Changing a nanobody against a bacterial acetyltransferase

The target is UDP-4-amino-4,6-dideoxy-N-acetyl-beta-L-altrosamine N-acetyltransferase from Acinetobacter baumannii.

Target sequence: MLDQKNAQLRLLGHDDLEMVLQWRNHDDIRKWMDNSDIITLSDHFAWFERNKNRTDRLFYIFEYQQQPQGYISFVMIPNSTAYEWGFYIKPDAEKGMGQLLGNIALNHAFNKLGLEKGFGQVLSFN

Starting nanobody, numbered sequentially along the chain: EVQLVESGGGLVQAGGSLRLSCVASGITISSRTLAWYRQPPGNERDWVATILKSGPVYADSVKGRFTVSRDNAKNTLYLQMNSLEPEDTATYYCWDDRNKIWGQGTLVTVSS

Predicted starting complex, target first:
């Protein structure tokens, strides 16, 4: 039974990158991406390094009961309170994790990032 | 207090080699994720390499020329730099991502 009180987002860090890459390159996840090619570890680290200090793009690990369950990104639309978001859940995660992540992501966007519900279009990359 | 102290920089001719050291205190480097960055004169800091528990990862610009290693007994991270090019001229920094700590840097100048 999934409880929203046990869910949180934390910023993506170096120690997460191998794990996130394994998720991203898994066939069940990769096939839904705009770019479905296998990503190398070097390219994944280079991507992280180019983006980690950007204020218009934020990347998080979704945790349930302090265990990583998924990845989410927010991309702010210029001159707007609108944003694009995309996420994926680790392979073989418990049923319902995607819905839980979606719920906490909307709260995070509004309450922590100052992005408005219903303004502009929310896009998913899954 | 966590400290990282880089050394081993200097002036070297193109094609030459240097080994940089990063001595850590306040942390134990075994199995810890640490990184090397460099800042060319007048430019932003660029990622060079990261050493994970599982091994090193390199930026494409240094792959095959640079090697990261650690000596757990000396609590020291190394960057072996071979086949140096003028483009490798920079101040090199050690980074501990967990504590968000930079070293003071060591200057490498590669002359043509």

Every structure and effect on binding described here is a computer prediction, not a measurement.

What does Thr33Tyr + Tyr58His do to the starting nanobody, our first reference? It scores far below it. In the reference, Thr33 in CDR1 hydrogen-bonds to target Asp15, and Tyr58 in CDR2 has a backbone hydrogen bond with target Ser42. The variant cannot be placed reliably on the target, so the fate of these bonds is unknown.

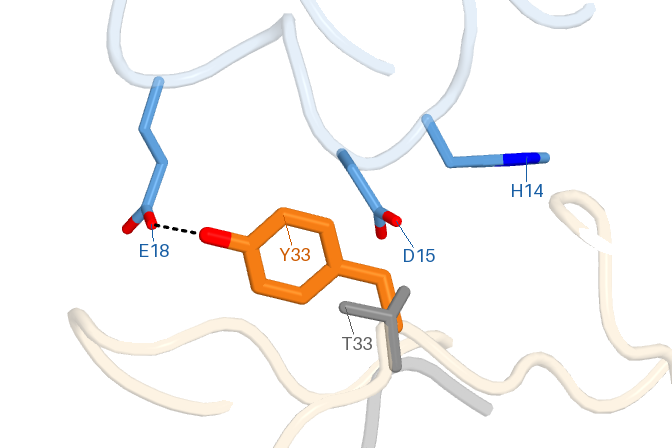
Thr33Tyr near target His14, Asp15 and Glu18, with the old side chain gray, the new one orange and target residues blue. Here and below, any dashes link polar atoms that lie close in one sampled model; the discussion ignores those that don't recur across predictions.

How does Thr33Ser + Arg98Tyr fare? It is predicted to stabilize the complex greatly and becomes the reference. Ser33 keeps the hydrogen bond to target Asp15 and adds a backbone one. In CDR3, Arg98 only grazes that aspartate, and Tyr98 has no lasting contact. Binder Thr50 gains a hydrogen bond to target His14 while binder Asp97 loses one. Either change could be responsible for the gain.

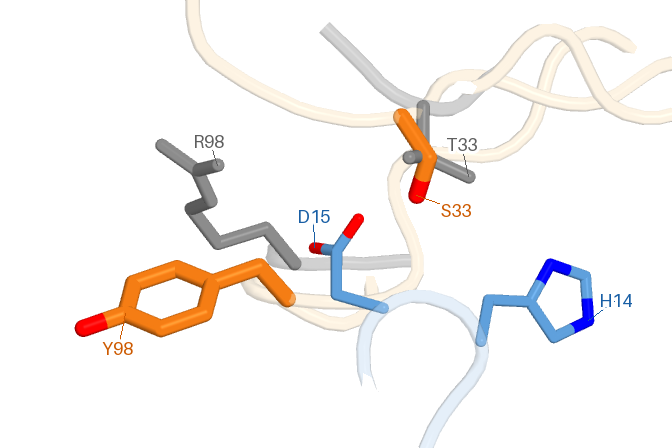
Thr33Ser + Arg98Tyr with target His14 and Asp15.

What comes of Ala35Pro + Leu52Ser + Tyr58Pro? It scores above the reference, and all three changes carry forward. Pro35 in CDR1 rests against target His14, which alanine hardly reaches. Ser52 in CDR2 meets target Glu18 as well as Phe45, while Pro58 gives up the backbone bond to target Ser42. Binder Ser33 loses one bond to target Asp15, but binder Arg32 gains a salt bridge there. A closer fit in this region may outweigh the lost bonds.

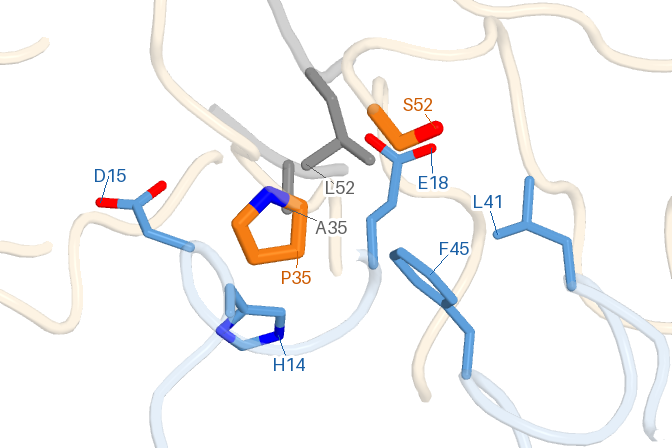
Ala35Pro + Leu52Ser with target His14, Asp15, Glu18, Leu41 and Phe45.

What is the effect of Ser33Asp + Ser52Ala? The pair is predicted to destabilize the complex strongly. Asp33 retains the backbone bond to target Asp15 but puts a negative charge beside both that residue and target Glu18. Ala52 largely loses serine's contact with target Glu18 and Phe45. Repulsion and looser packing probably both contribute.

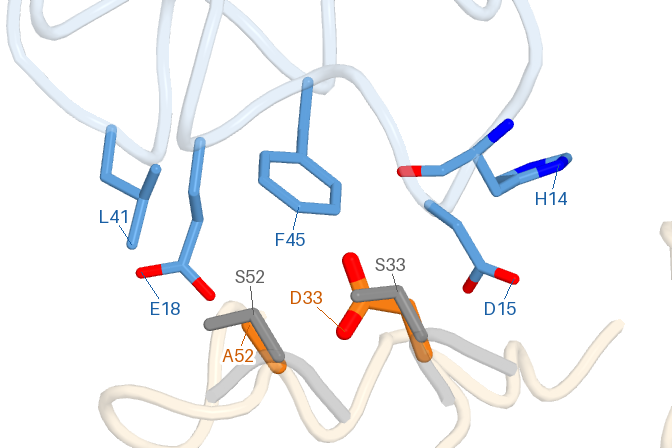
Ser33Asp + Ser52Ala with target His14, Asp15, Glu18, Leu41 and Phe45.

Where does Arg32Tyr + Ser33Gly land? It scores far below the reference, with no dependable bound structure. Tyrosine cannot reproduce the salt bridge from Arg32 to target Asp15, and glycine removes the Ser33 side chain beside target His14 while making the loop more flexible. Either could matter.

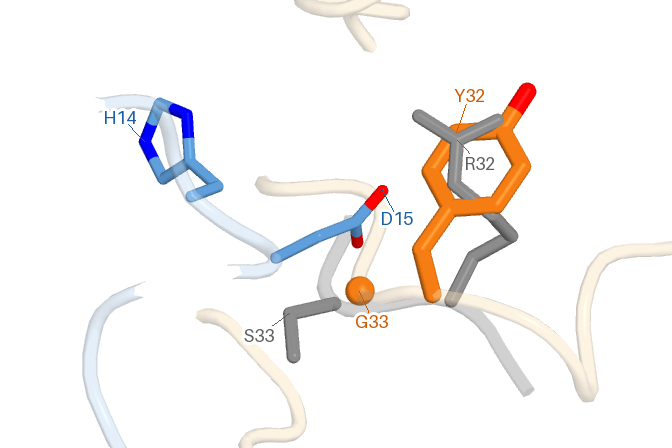
Arg32Tyr + Ser33Gly overlaid on the reference pose, with target His14 and Asp15.

What happens with Thr50Arg + Ser52His + Pro58Asn? This CDR2 step is predicted to destabilize the complex severely. In the reference, Thr50 and Ser52 lie against target Phe45, and Pro58 just brushes target Ser42. The variant's position is uncertain, but arginine and histidine may be too large for the space beside the phenylalanine ring.

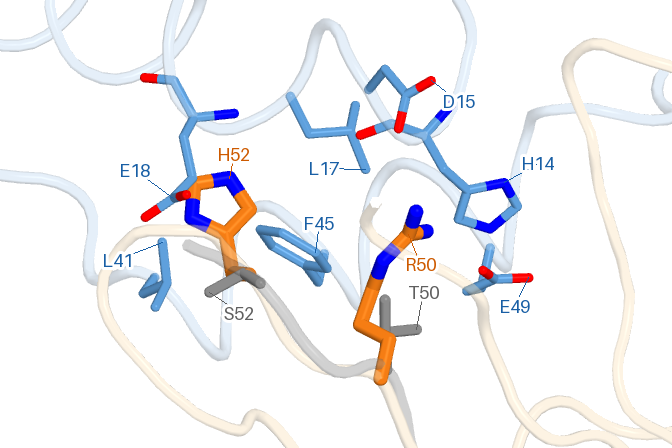
Thr50Arg + Ser52His overlaid on the reference pose, with target His14, Asp15, Leu17, Glu18, Leu41, Phe45 and Glu49.

How does Thr50Ile + Val57Ala compare? It scores below the reference. Ile50 keeps threonine's contact with target Phe45 and also reaches target His14. In the same loop, Val57 covers target Leu41, Ser42 and Phe45, whereas the shorter alanine misses Leu41. That lost hydrophobic contact may cost more than isoleucine supplies, although neither change is tested alone.

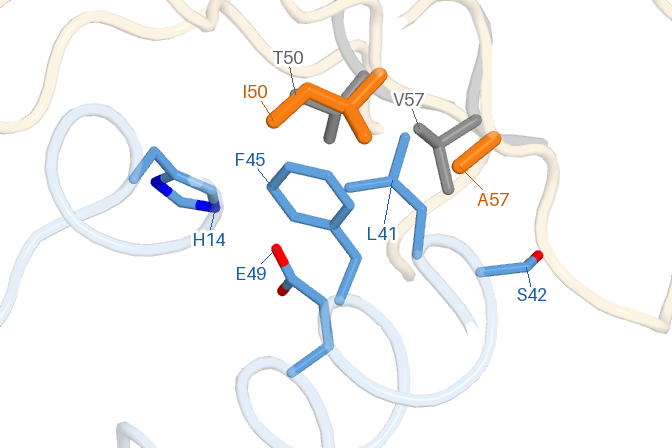
Thr50Ile + Val57Ala with target His14, Leu41, Ser42, Phe45 and Glu49.

What about Ser52Thr + Ser54Tyr? It scores far below the reference. Both serines face target Glu18, with Ser54 hydrogen-bonding through backbone and side chain. No trustworthy arrangement emerges for the variant. A short hydroxyl side chain suits a nearby carboxylate, and tyrosine would probably hold its hydroxyl too far out to make the same bond.

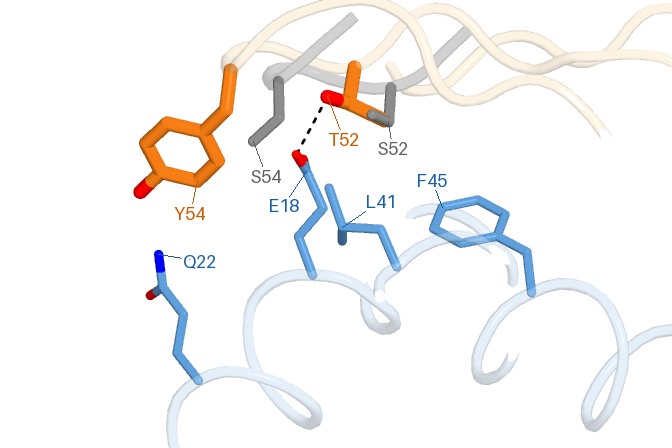
Ser52Thr + Ser54Tyr with target Glu18, Gln22, Leu41 and Phe45.

What follows from Ser33Thr + Pro35Ala? A large destabilization of the complex is predicted. Thr33 keeps serine's contacts and adds packing and a hydrogen bond with target Asp15, but Ala35 falls almost out of reach of target His14. Binder Lys53 also loses its backbone bond to target Glu18. Since position 33 gains contacts, removing the proline seems the likelier cause.

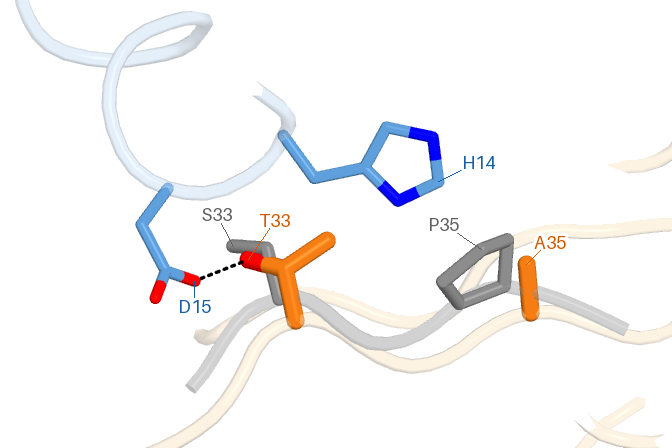
Ser33Thr + Pro35Ala with target His14 and Asp15.

How does the complex respond to Ser31Phe + Val57Leu + Asp97Glu? The variant scores far below the reference. Ser31 in CDR1 skims target Asp15, and Phe31 finds no steady partner. Leu57 covers the same target residues as valine, and Glu97 in CDR3 preserves aspartate's hydrogen bonds to target His14 while also touching target Gly13. Binder Arg32 loses its packing against target Asp15, but the contacts do not explain so large a drop.

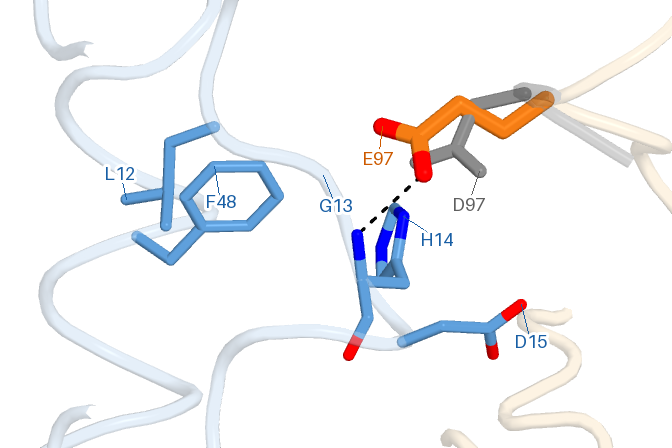
Asp97Glu with target Leu12, Gly13, His14, Asp15 and Phe48.

What does Pro35Lys + Lys53Asp do? It is predicted to destabilize the complex greatly, and its binding geometry is unresolved. A long, charged lysine replaces the compact proline against target His14. In CDR2, Lys53 has a backbone bond with target Glu18, so an aspartate here may be repelled by that carboxylate.

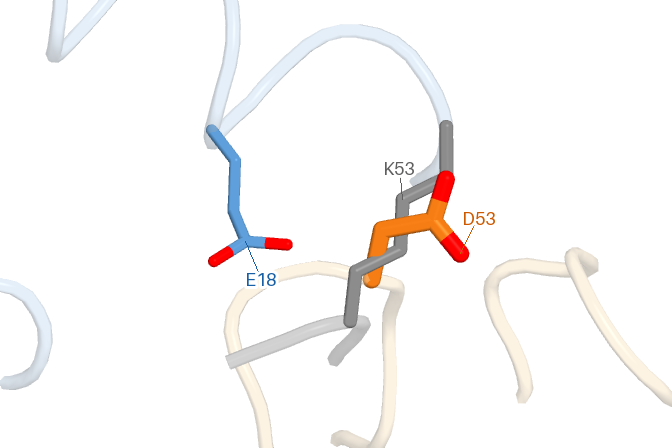
Lys53Asp overlaid on the reference pose, with target Glu18.

And Pro35Leu + Lys53Pro + Val57Phe? This step scores far below the reference and yields no reliable placement. Leucine adds bulk beside target His14, as phenylalanine does where valine meets target Leu41, Ser42 and Phe45. Proline lacks a backbone NH and could disrupt the bond from position 53 to target Glu18. These possible costs cannot be separated.

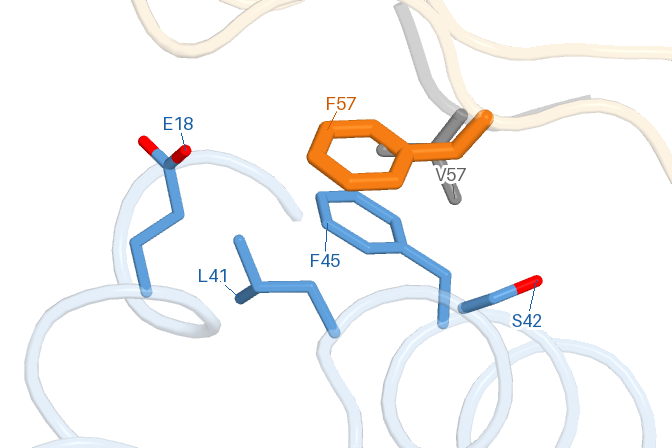
Val57Phe with target Glu18, Leu41, Ser42 and Phe45.

Where does Ser33Thr + Gly55Ala stand? It scores above the reference and takes its place. Thr33 retains the contact with target His14 and the backbone bond to target Asp15 and, with its extra methyl group, also reaches target Phe45. Ala55 in CDR2 lightly touches target Leu41, where glycine has no steady contact. The credit cannot be divided, but threonine is evidently acceptable with Pro35 present, which supports blaming Pro35Ala for the earlier drop.

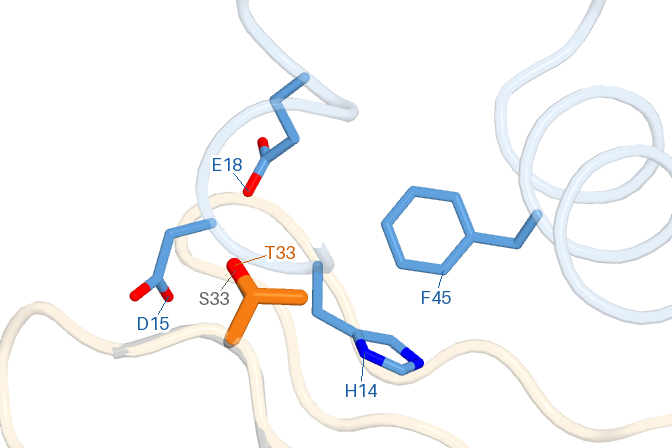
Ser33Thr with target His14, Asp15, Glu18 and Phe45.

What is the result of Pro35Thr + Thr50Leu + Lys53Asn? It is predicted to destabilize the complex strongly. Thr35 adds a hydrogen bond to target His14, and Leu50 stays against target Phe45. However, Asn53 loses the backbone bond to target Glu18, and the binder's framework Tyr37 stops packing against target Glu49 and Lys52. The new bond apparently fails to offset these losses.

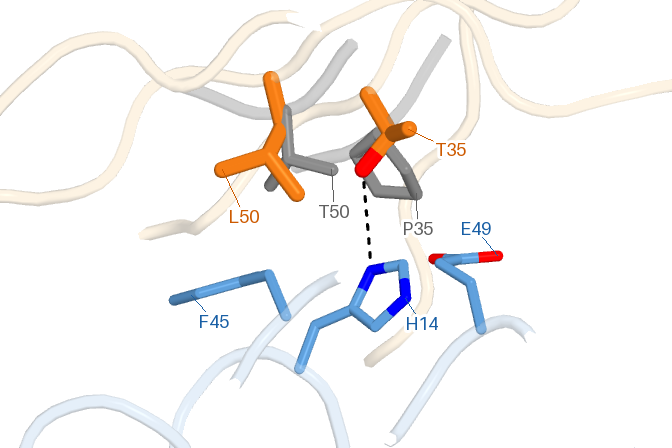
Pro35Thr + Thr50Leu with target His14, Phe45 and Glu49.

How does Ser52Tyr + Lys53Pro + Pro58Ser fare? It scores far below the reference, without a convincing bound arrangement. In the reference, Ser52 and Lys53 both hydrogen-bond to target Glu18, while Pro58 scarcely meets target Ser42. A bulky ring followed by a rigid proline plausibly distorts the loop that holds the glutamate.

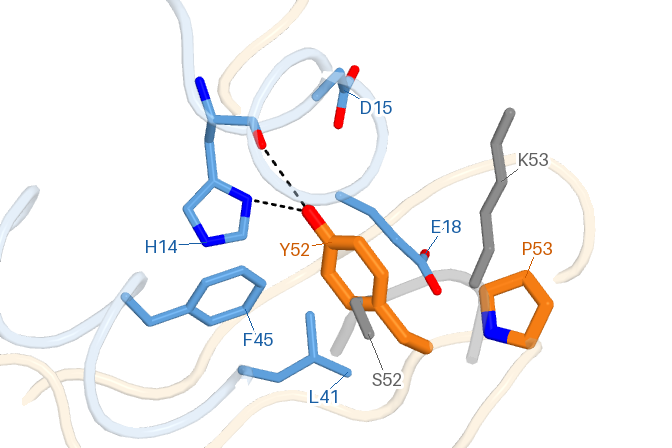
Ser52Tyr + Lys53Pro with target His14, Asp15, Glu18, Leu41 and Phe45.

What happens with Arg32Tyr + Thr33Tyr + Asp97Ala? The changes are predicted to destabilize the complex severely. The new contacts are too uncertain to read, but Tyr32 lacks the charge for a salt bridge to target Asp15, and Ala97 lacks the carboxylate that bonds to target His14. Tyr33 may also crowd the space threonine fills by target His14 and Phe45.

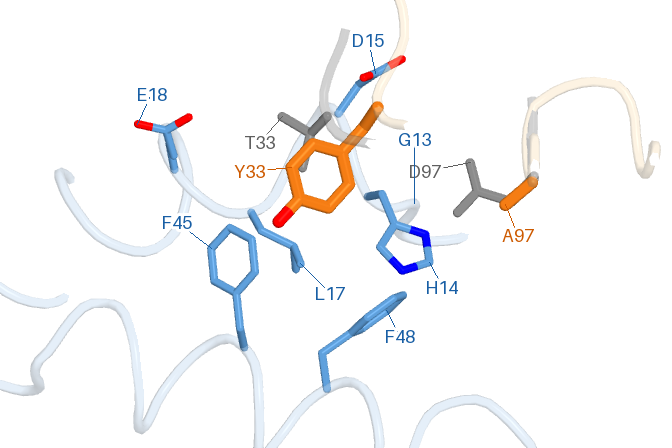
Thr33Tyr + Asp97Ala overlaid on the reference pose, with target Gly13, His14, Asp15, Leu17, Glu18, Phe45 and Phe48.

The best design is the reference produced by Ser33Thr + Gly55Ala. It scores far above the start, and its interface is predicted with confidence. With position 33 back to threonine, its net changes are Ala35Pro + Leu52Ser + Gly55Ala + Tyr58Pro + Arg98Tyr.

Final sequence: EVQLVESGGGLVQAGGSLRLSCVASGITISSRTLPWYRQPPGNERDWVATISKSAPVPADSVKGRFTVSRDNAKNTLYLQMNSLEPEDTATYYCWDDYNKIWGQGTLVTVSS

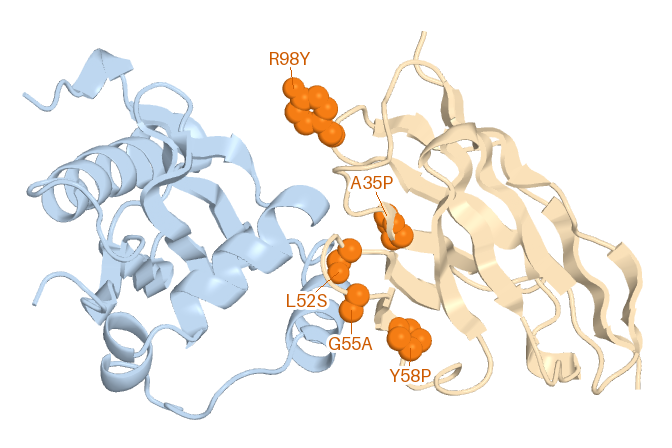
The whole final complex, with the target pale blue, the binder pale orange and side chains that differ from the start as orange spheres.

Around target His14 and Asp15, the predictions favor a binder with a positive Arg32 for the salt bridge, a small threonine or serine at 33, a compact Pro35 against the histidine, and Asp97 to hydrogen-bond with it. At target Glu18 they favor short hydroxyl side chains at binder positions 52 and 54, with the backbone bond from Lys53 intact.

Along the target helix bearing Leu41 and Phe45, the favored binder packs with the medium-sized Thr50 and Val57 and the aromatic framework residue Trp47, while its Tyr37 bonds to target Glu49 and Lys52. Trp47 and Tyr37 are never varied, so their value is inferred from contacts alone. Binder Ala55, Pro58 and Tyr98 make little or no contact, and their individual worth is unknown.

The predictions disfavor acidic side chains at binder positions 33 and 53, close to the target's carboxylates, as well as bulky rings at 32, 33, 52 and 54, proline at 53, and replacement of Pro35 or Val57. Because every step combines changes, these are patterns across variants and remain tentative for any single residue.